Shaping a Minibinder for a Bacterial Methyltransferase Domain

Our starting design is a 64-residue minibinder that lays two helices against a bacterial methyltransferase type 11 domain-containing protein.

The target sequence: MIIRLKYELKFHDHSLMKLHLGCGNNHKDGFVNIDWRKTGATDIVCDIRKLPYPNNSVMLIETYHAIEHLPRHDFEKALEEWYRILKPGGQLVIECPDFDEIVKNYLKGDEKQLDGIFGLQRFEGDYHLFGYNIKRLTDLLKKCGFAEVLERPPKDYHKKEWPCLRIECLKGNRKG

The starting binder: GPTAREKEIFRRMAQLEQQINAVQDEIAAAQANDDEGSEARAEELYRENMKLFFQYQDLEDQLQ

Co-folded model of the target and the binder:
Amino acid sequence: MIIRLKYELKFHDHSLMKLHLGCGNNHKDGFVNIDWRKTGATDIVCDIRKLPYPNNSVMLIETYHAIEHLPRHDFEKALEEWYRILKPGGQLVIECPDFDEIVKNYLKGDEKQLDGIFGLQRFEGDYHLFGYNIKRLTDLLKKCGFAEVLERPPKDYHKKEWPCLRIECLKGNRKG
Amino acid sequence: GPTAREKEIFRRMAQLEQQINAVQDEIAAAQANDDEGSEARAEELYRENMKLFFQYQDLEDQLQ
């Protein structure tokens, strides 16, 4: 199933491009799976802060548990790049740890929540370098020109490890 | 291979992708124009685009 769908995507219209940024070992069918490391799931090895796509060329960007691994000051640069390559009205989907809820659980005595704060630290690059809540992420997205910023229930399996958040938004109009 | 139900979901998702692409092209055209009618049209198209993405993601959820 996965192999056949992946093969069929080679023949699809590239104007319908969907990107899965920071994919790690998690291949998503129908998406171009991108990570800075080569894995069994990676279609393109690339820095997600500088992507080899023209302006206004990508329909949809999804990223799951990737932004917390970026240095704090690099995420805004990544958002500017994602905005650049998204088509007008193109969608950005982000899931990541919910820092506020993780801290609340930690303060109630659940010390396993430290893994959600600092990362599992199993290898270099597995550290969490910054924490996001809905407000902080929403403010930054709006600053970078994203519109229709909306919280939704998280869907990724990481919600079984610690509290997570999901935001969906669209490339807005910067004409002014 | 995928089941008959899964194939139908993939077909509907592909159809939505084409509709989303068409709406996004219309947004680009409306945003390139400065008049008041084009601004209102762009806002209408953004709402339609958002509705189509909702349907797309709802279909994707049925695969899991």
């Amino acid at each position: 199933m996965i192999i056949r769908l992946k093969y069929e995507l080679k023949f699809h219209d590239h104007s319908l491009m969907k990107l899965h940024l920071g994919c790690g070992n998690n291949h998503k069918d129908g998406f171009v799976n991108i990570d800075w490391r080569k894995t069994g799931a990676t279609d393109i090895v690339c820095d997600i802060r500088k992507l080899p796509y023209p302006n206004n060329s990508v329909m949809l960007i999804e990223t799951y548990h990737a932004i917390e691994h970026l240095p704090r000051h690099d995420f805004e640069k990544a958002l500017e790049e994602w905005y650049r390559i998204l088509k007008p009205g193109g969608q950005l989907v982000i899931e990541c740890p919910d820092f506020d809820e993780i801290v609340k659980n930690y303060l109630k005595g659940d010390e396993k929540q430290l893994d959600g704060i600092f990362g599992l630290q199993r290898f270099e690059g597995d550290y969490h370098l910054f924490g996001y809540n809905i407000k902080r992420l929403t403010d930054l997205l709006k600053k970078c020109g994203f519109a229709e910023v909306l919280e939704r229930p998280p869907k990724d399996y990481h919600k079984k490890e610690w509290p997570c958040l999901r935001i969906e938004c669209l490339k807005g109009n910067r004409k002014g | 291979g995928p089941t008959a139900r899964e194939k139908e979901i993939f077909r509907r998702m592909a159809q939505l992708e084409q509709q989303i692409n068409a709406v996004q092209d219309e947004i680009a055209a409306a945003q390139a124009n400065d008049d008041e009618g084009s601004e209102a049209r762009a806002e209408e198209l953004y709402r339609e685009n958002m509705k189509l993405f909702f349907q797309y993601q709802d279909l994707e959820d049925q695969l899991q």

On the binder's first helix, Glu17 pairs with the target's Lys18, while Ile20 and Ile27 rest on the target's Met59 and Pro88. On the second, Tyr46, Met50 and Phe53 surround the target's Leu170, and Glu60 and Asp61 form salt bridges with its Lys28 and Lys155.

All structures here, and all judgments of binding, come from computation rather than measurement. Every swap is made in the binder, starting from the best design so far, which we call the baseline.

Would Asp34Tyr with Phe53His hurt the binder's grip? Yes, it is predicted to weaken binding. Tyr34 gives up a salt bridge to the target's Lys175. His53 gains hydrogen bonds to the target's Gly89 backbone and Gln91, but loses phenylalanine's contact with Leu60. Polar bonds may be poor payment for hydrophobic packing here, though either swap could be responsible.

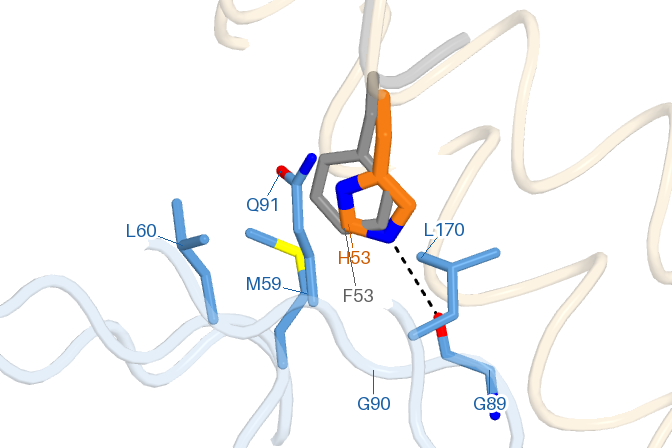
Phe53His near the target's Leu60, Gln91 and Leu170, with the old side chain gray, the new one orange and target residues blue. The close-ups each come from a single predicted structure, whose polar contacts are dashed; the text goes by what most predictions agree on, which may be fewer bonds.

Is Glu17Thr with Phe53Tyr and Glu60Val an improvement or a regression? A large predicted regression, with no reliable placement on the target. Threonine and valine cannot make the glutamates' salt bridges to the target's Lys18 and Lys28, and tyrosine brings a hydroxyl to a largely hydrophobic patch. We cannot separate these possible costs.

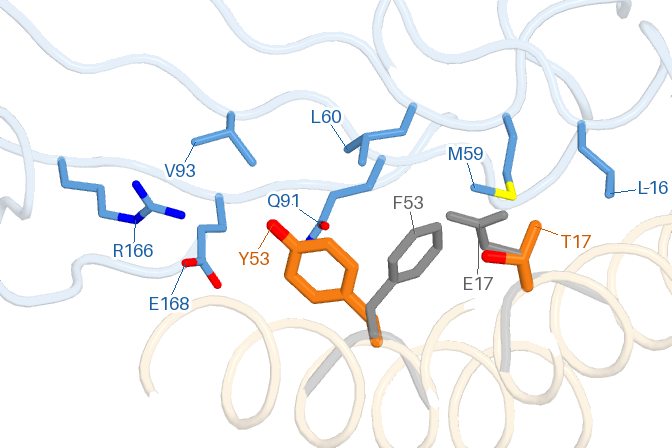
Phe53Tyr and Glu17Thr, laid onto the baseline pose, near the target's Leu16, Met59, Leu60 and Gln91.

Are Glu17Asn, Ile27Arg and Glu60Phe likely to hurt the interaction? Yes, badly, the prediction says, and it finds no convincing pose. The same two salt bridges lose their acids, which may be the shared problem, although a charged arginine also replaces the isoleucine lying on the target's Pro88.

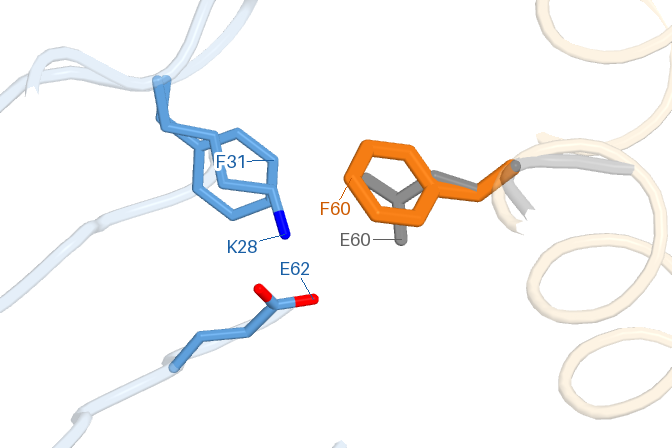
Glu60Phe, laid onto the baseline pose, near the target's Lys28, Phe31 and Glu62.

Should we expect Ala14Tyr and Asn21Ser to boost binding? Yes, a boost is predicted. Alanine had no lasting contact, whereas Tyr14 reaches the target's Leu16. Ser21 gives up asparagine's packing on that leucine, but keeps a hydrogen bond to the target's Lys87 and adds one to the Ser15 backbone. A ring taking over the hydrophobic contact while a small hydroxyl serves the polar partners plausibly helps. This design becomes the baseline.

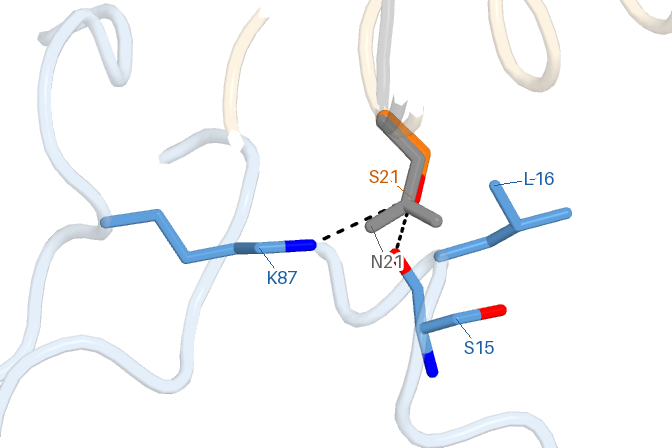
Asn21Ser beside the target's Ser15, Leu16 and Lys87.

Would Asn49Gln and Gln57Lys loosen the grip? No, they are expected to improve it. Gln49, one carbon longer, keeps the hydrogen bond to the target's Gly89 backbone and now leans on Leu170. Lys57 retains the bond to the target's Gln91 and forms a salt bridge with Glu62, while losing bonds to Arg166 and the Lys155 backbone. The new charge pair may outweigh the repulsion from Arg166 nearby. Both swaps are carried forward.

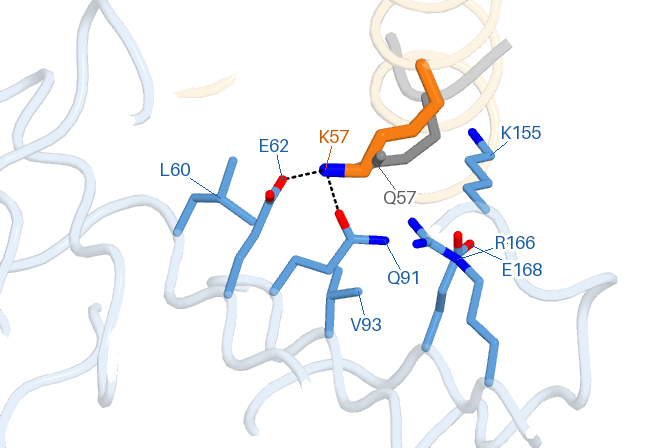
Gln57Lys among the target's Glu62, Gln91, Lys155 and Arg166.

Do Gln24Ala, Gln31Tyr and Tyr46Leu move us forward or back? Forward, in predicted binding. Tyr31 spreads over the target's Pro88, Gly172 and Asn173 and bonds to the Asn173 backbone, covering more than glutamine did. The other two side chains shrink: Ala24 keeps only the target's Met59, and Leu46 only Leu170.

The binder shifts, bringing Phe53 onto the target's Met59, while Tyr14 leaves Leu16 and Glu17 leaves Lys18 and Met59. Smaller side chains may let the helices settle differently, but no single swap can claim the gain. All three enter the baseline.

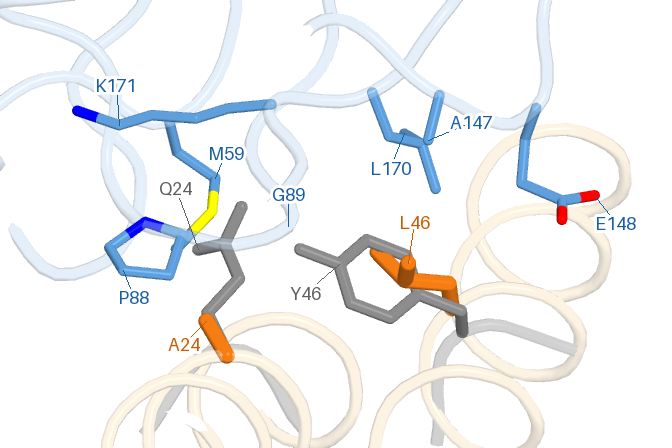
Tyr46Leu and Gln24Ala near the target's Met59, Gly89 and Leu170.

Are Glu6Ser, Tyr31Arg and Phe54Met likely to do harm? No, the modelled interaction stays about the same. Position 6 has no regular partner either way. Arg31 keeps the target's Asn173 and bonds to the Arg174 backbone but leaves Pro88, and Met54 only grazes the Arg152 that phenylalanine rested on. New bonds from the binder's Ala42 and Glu43 to Asn173, and Glu17's restored salt bridge, may compensate. The baseline stands.

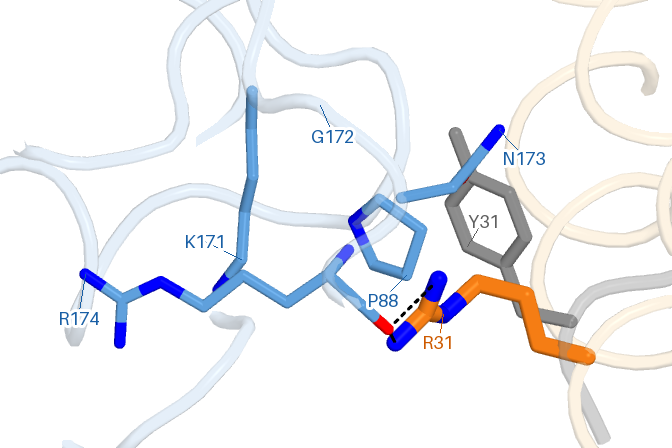
Tyr31Arg beside the target's Pro88, Asn173 and Arg174.

Can we expect a boost from Ile20Leu and Asp61His? No, expect a steep decline in modelled binding. The binder adopts a different pose, with Leu20 off the target's Leu16 and Met59, and His61 against the target's His12 where aspartate had paired with Lys155. Losing that charge pair could unseat the helix, as could leucine's different branching.

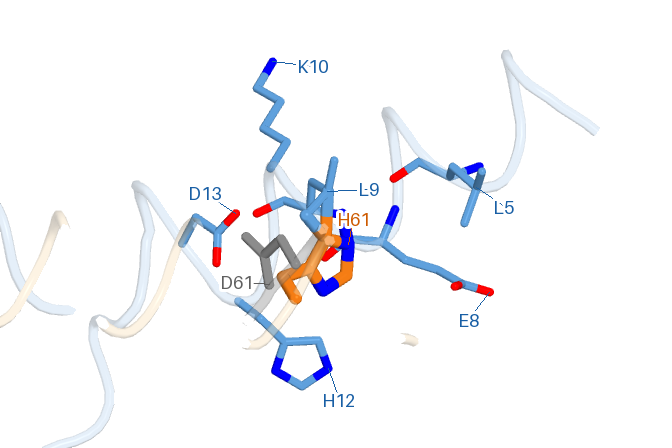
Asp61His, with the baseline binder laid onto the variant's pose, near the target's Leu9 and His12.

Would Ala24Arg and Ala28His hurt the grip? Yes, they are predicted to weaken it greatly. Arg24 still touches the target's Met59 but brings a positive charge close to Lys87, and His28 only brushes the Pro88 on which alanine sat. The binder shifts, parting Ile20 from the target's Met59 and Lys57 from Glu62. Repulsion and crowding are both reasonable suspects.

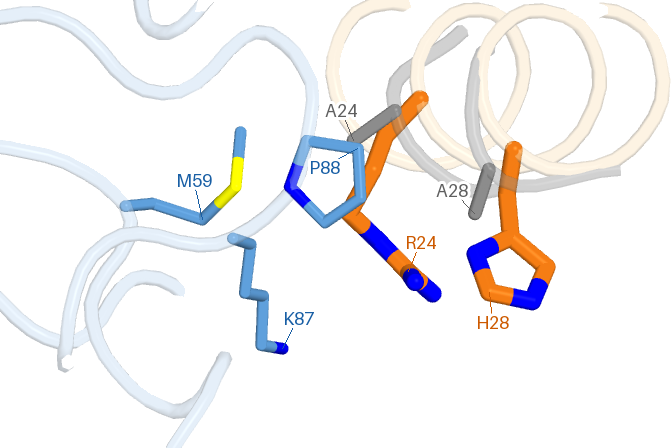
Ala24Arg and Ala28His facing the target's Met59, Lys87 and Pro88.

Is Ala24Gln with Asp35Thr and Gln49Ala an improvement or a regression? Neither; it is computed to perform on par. The restored Gln24 bonds to the target's Lys87 and the backbones of Met59 and Gly89, while Ala49 loses its Gly89 bond and most of its Leu170 contact. Position 35 stays out of the interface, and Tyr14 and Glu17 recover earlier contacts. Gains and losses seem to cancel, so we keep the baseline.

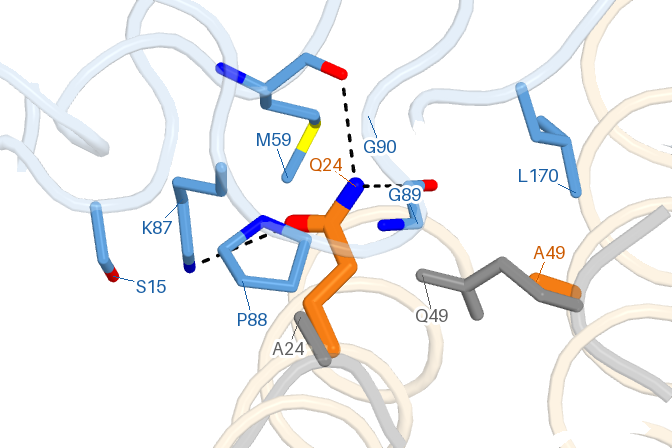
Ala24Gln and Gln49Ala near the target's Met59, Lys87, Gly89 and Leu170.

Are Glu17Phe and Phe53His likely to damage the interaction? Yes, the predicted damage is large. Phe17 lies against the target's Leu16 and Lys18, but has no charge to offer the lysine. His53 bonds to the target's Gln91 while abandoning Met59 and Leu170. Histidine has now shed hydrophobic contacts here twice, which suggests that this patch prefers a nonpolar ring.

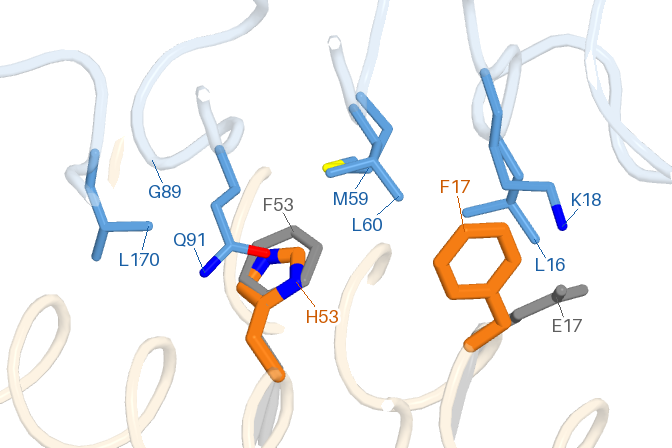
Phe53His and Glu17Phe near the target's Leu16, Lys18, Met59, Gln91 and Leu170.

Should Glu17Asp and Tyr31Ser strengthen binding? No, a sharp decline is predicted, and no pose can be trusted. Aspartate keeps the charge but shortens the side chain that lay on the target's Leu16. Serine is too small to cover the target's Pro88, Gly172 and Asn173 as tyrosine did. Lost reach at both sites is a possible explanation.

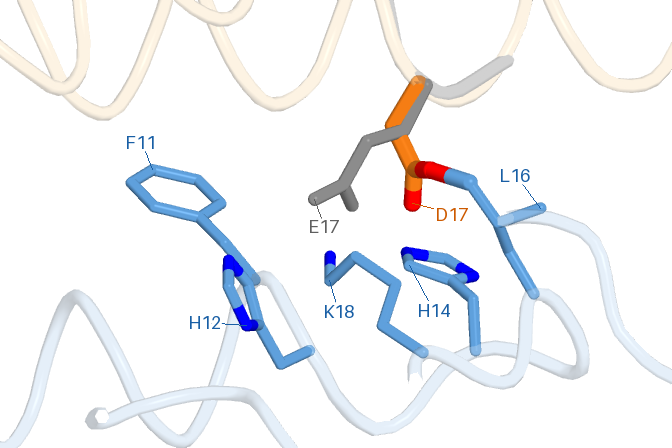
Glu17Asp near the target's His14, Leu16 and Lys18.

Would Gln49Ala and Lys57Asp cost us grip? Yes, the computed binding weakens. Ala49 again loses the bond to the target's Gly89. Asp57 finds a salt bridge with the target's Lys155, but gives up Glu62 and Gln91 and sits near the negative Glu168. Since Ala49 was tolerated earlier, albeit with different partners, the charge reversal is the likelier cause.

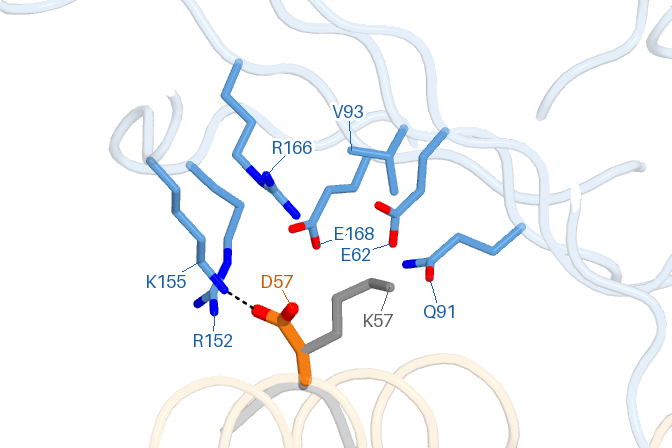
Lys57Asp among the target's Glu62, Gln91, Lys155 and Glu168.

Do Phe10Met, Ile20Met and Tyr56Ala make for a better binder or a worse one? A worse one, by prediction. Met10 trades the target's Leu9 for Ile2, Met20 scarcely reaches Leu16 and Met59, and Ala56 loses both tyrosine's packing on Leu16 and its hydrogen bond to Lys18. The binder's Gln49 also lets go. Despite a few gains elsewhere, uncovering the target's Leu16 from two sides probably costs something.

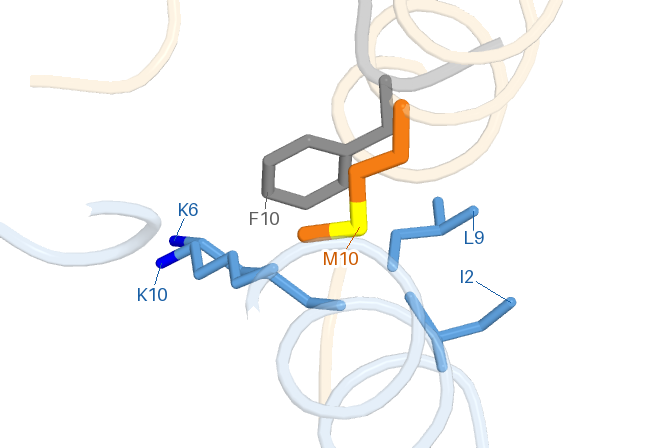
Phe10Met near the target's Ile2 and Leu9.

Are Ala24Met and Tyr31Asp likely to hurt? No, the predicted interaction is about unchanged. Met24 extends from the target's Met59 to Lys87 and Gly89, while Asp31 keeps only Asn173 of tyrosine's partners. One gain may offset the other loss. Evidently position 24 can take a long neutral side chain, and the ring at 31 is replaceable in this pairing. The baseline remains.

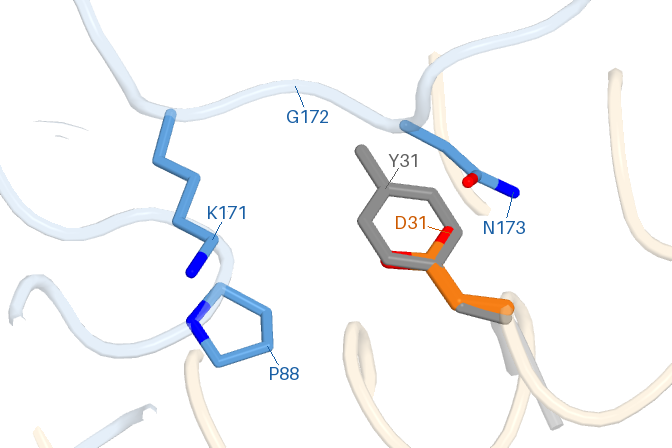
Tyr31Asp beside the target's Pro88, Gly172 and Asn173.

Should we look for a boost from Tyr14His and Glu17Asp? No, a decline is expected. Neither residue at 14 holds a steady contact, and Asp17 touches the target's Leu16 just as glutamate did, so the contacts do not explain this result. Aspartate's poorer fit in a helix is one possibility.

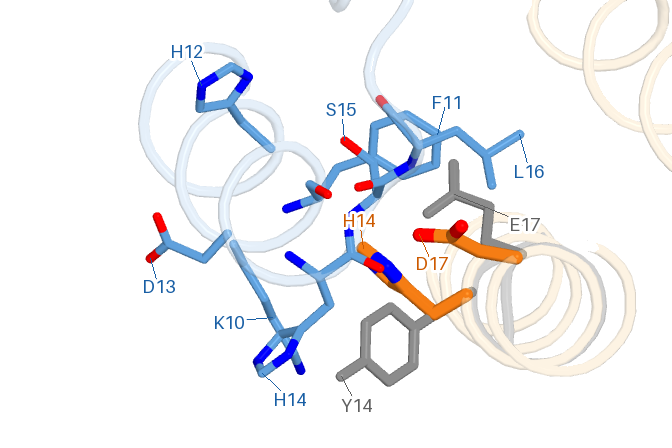
Glu17Asp and Tyr14His near the target's His12, Ser15 and Leu16.

Would Ser21Gln, Ala28Lys and Glu60Asp weaken the hold? Yes, severely, according to the prediction. Gln21, like serine in the baseline, only skims the target, and the binder's new Lys28 still rests on the target's Pro88. The clearest change is that Asp60 loses the salt bridge to the target's Lys28. The same charge on a shorter arm seems not to reach, though the other swaps may contribute.

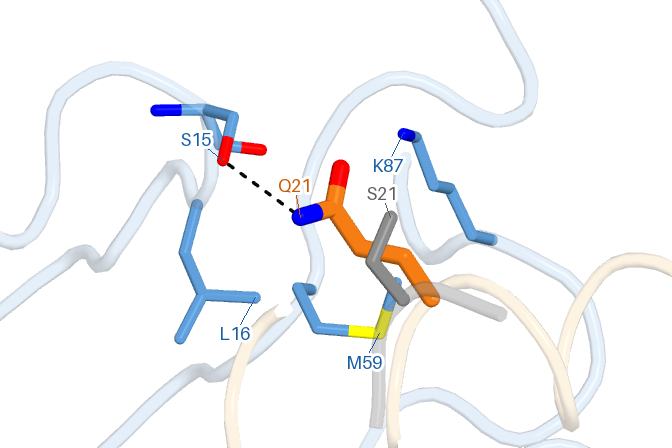
Ser21Gln near the target's Ser15, Leu16, Met59 and Lys87.

Is Ile20Glu with Lys57Ser an improvement or a regression? A major predicted regression, without a dependable pose. Glutamate puts a charge where isoleucine met the target's hydrophobic Leu16 and Met59, and serine cannot replace lysine's salt bridge to Glu62. Each helix probably loses an anchor.

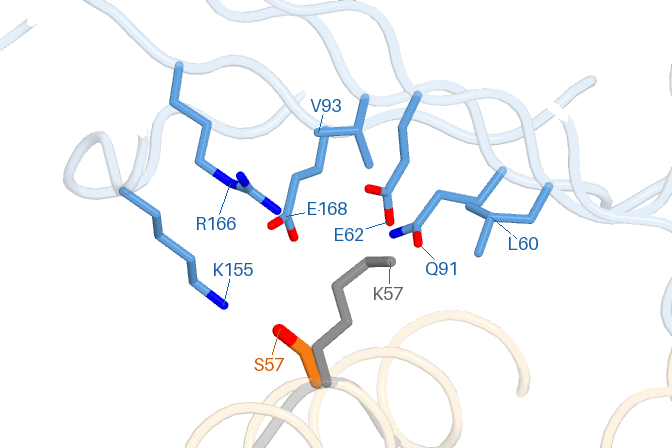
Lys57Ser, laid onto the baseline pose, near the target's Glu62, Gln91 and Arg166.

Are Pro2Val and Phe54Ala likely to hurt the interaction? No, predicted binding holds about steady. Val2 just brushes the target's Leu5, where proline had no firm contact, and Ala54 nearly loses touch with Arg152. As with Met54, giving up the ring seems to cost little. The baseline is unchanged.

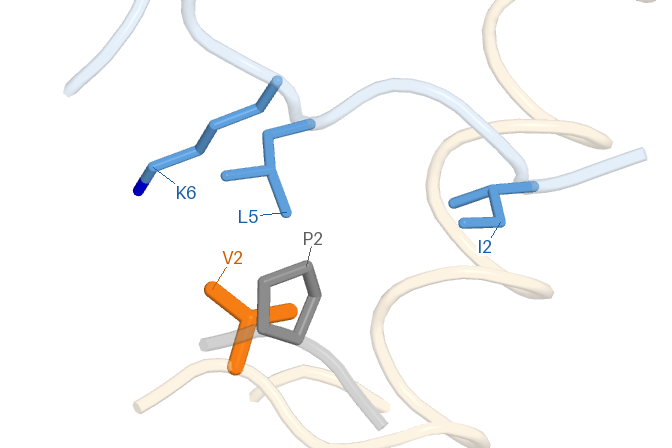
Pro2Val near the target's Ile2, Leu5 and Lys6.

The best design overall therefore carries Ala14Tyr, Asn21Ser, Gln24Ala, Gln31Tyr, Tyr46Leu, Asn49Gln and Gln57Lys. It is predicted to bind far better than the starting design, and its interface is modelled with confidence.

Its sequence: GPTAREKEIFRRMYQLEQQISAVADEIAAAYANDDEGSEARAEELLREQMKLFFQYKDLEDQLQ

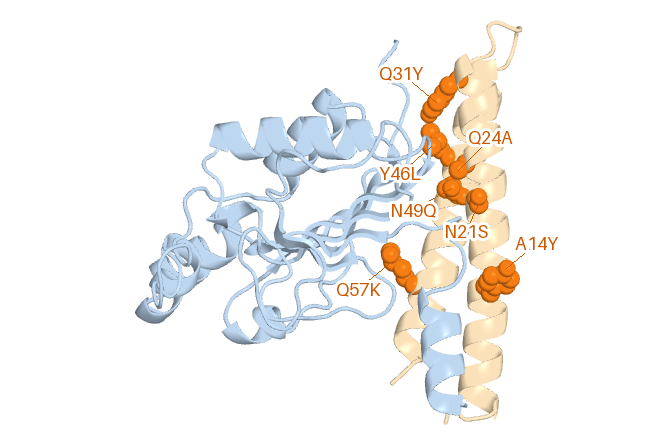
The final complex, with the target pale blue, the binder pale orange and side chains that differ from the start as orange spheres.

So what does this target want? Because the swaps came in groups, each preference is an inference. The predictions favor a hydrophobic center: the binder's Ile20 and Tyr56 on the target's Leu16, Ile20 and Phe53 on Met59, and Leu46, Met50 and Phe53 around Leu170. Beside the target's Pro88, they favor Ile27 and a small Ala28.

Around that center, they favor charges with the right sign and reach: the binder's Lys57 for the target's Glu62, Glu60 for Lys28 and Asp61 for Lys155. Glu17 is worth keeping too, since every design replacing it fared worse, although its salt bridge comes and goes. The binder's Tyr31 and Gln49 supply backbone hydrogen bonds but appear negotiable, as does the ring at 54, and position 24 accepts alanine, glutamine or methionine.

The predictions argue against polar rings at 53, replacing Ile20 even with a close relative, bulk at 28, a positive charge at 24 beside the target's Lys87, and shortening or removing the charged side chains at 17, 57, 60 and 61.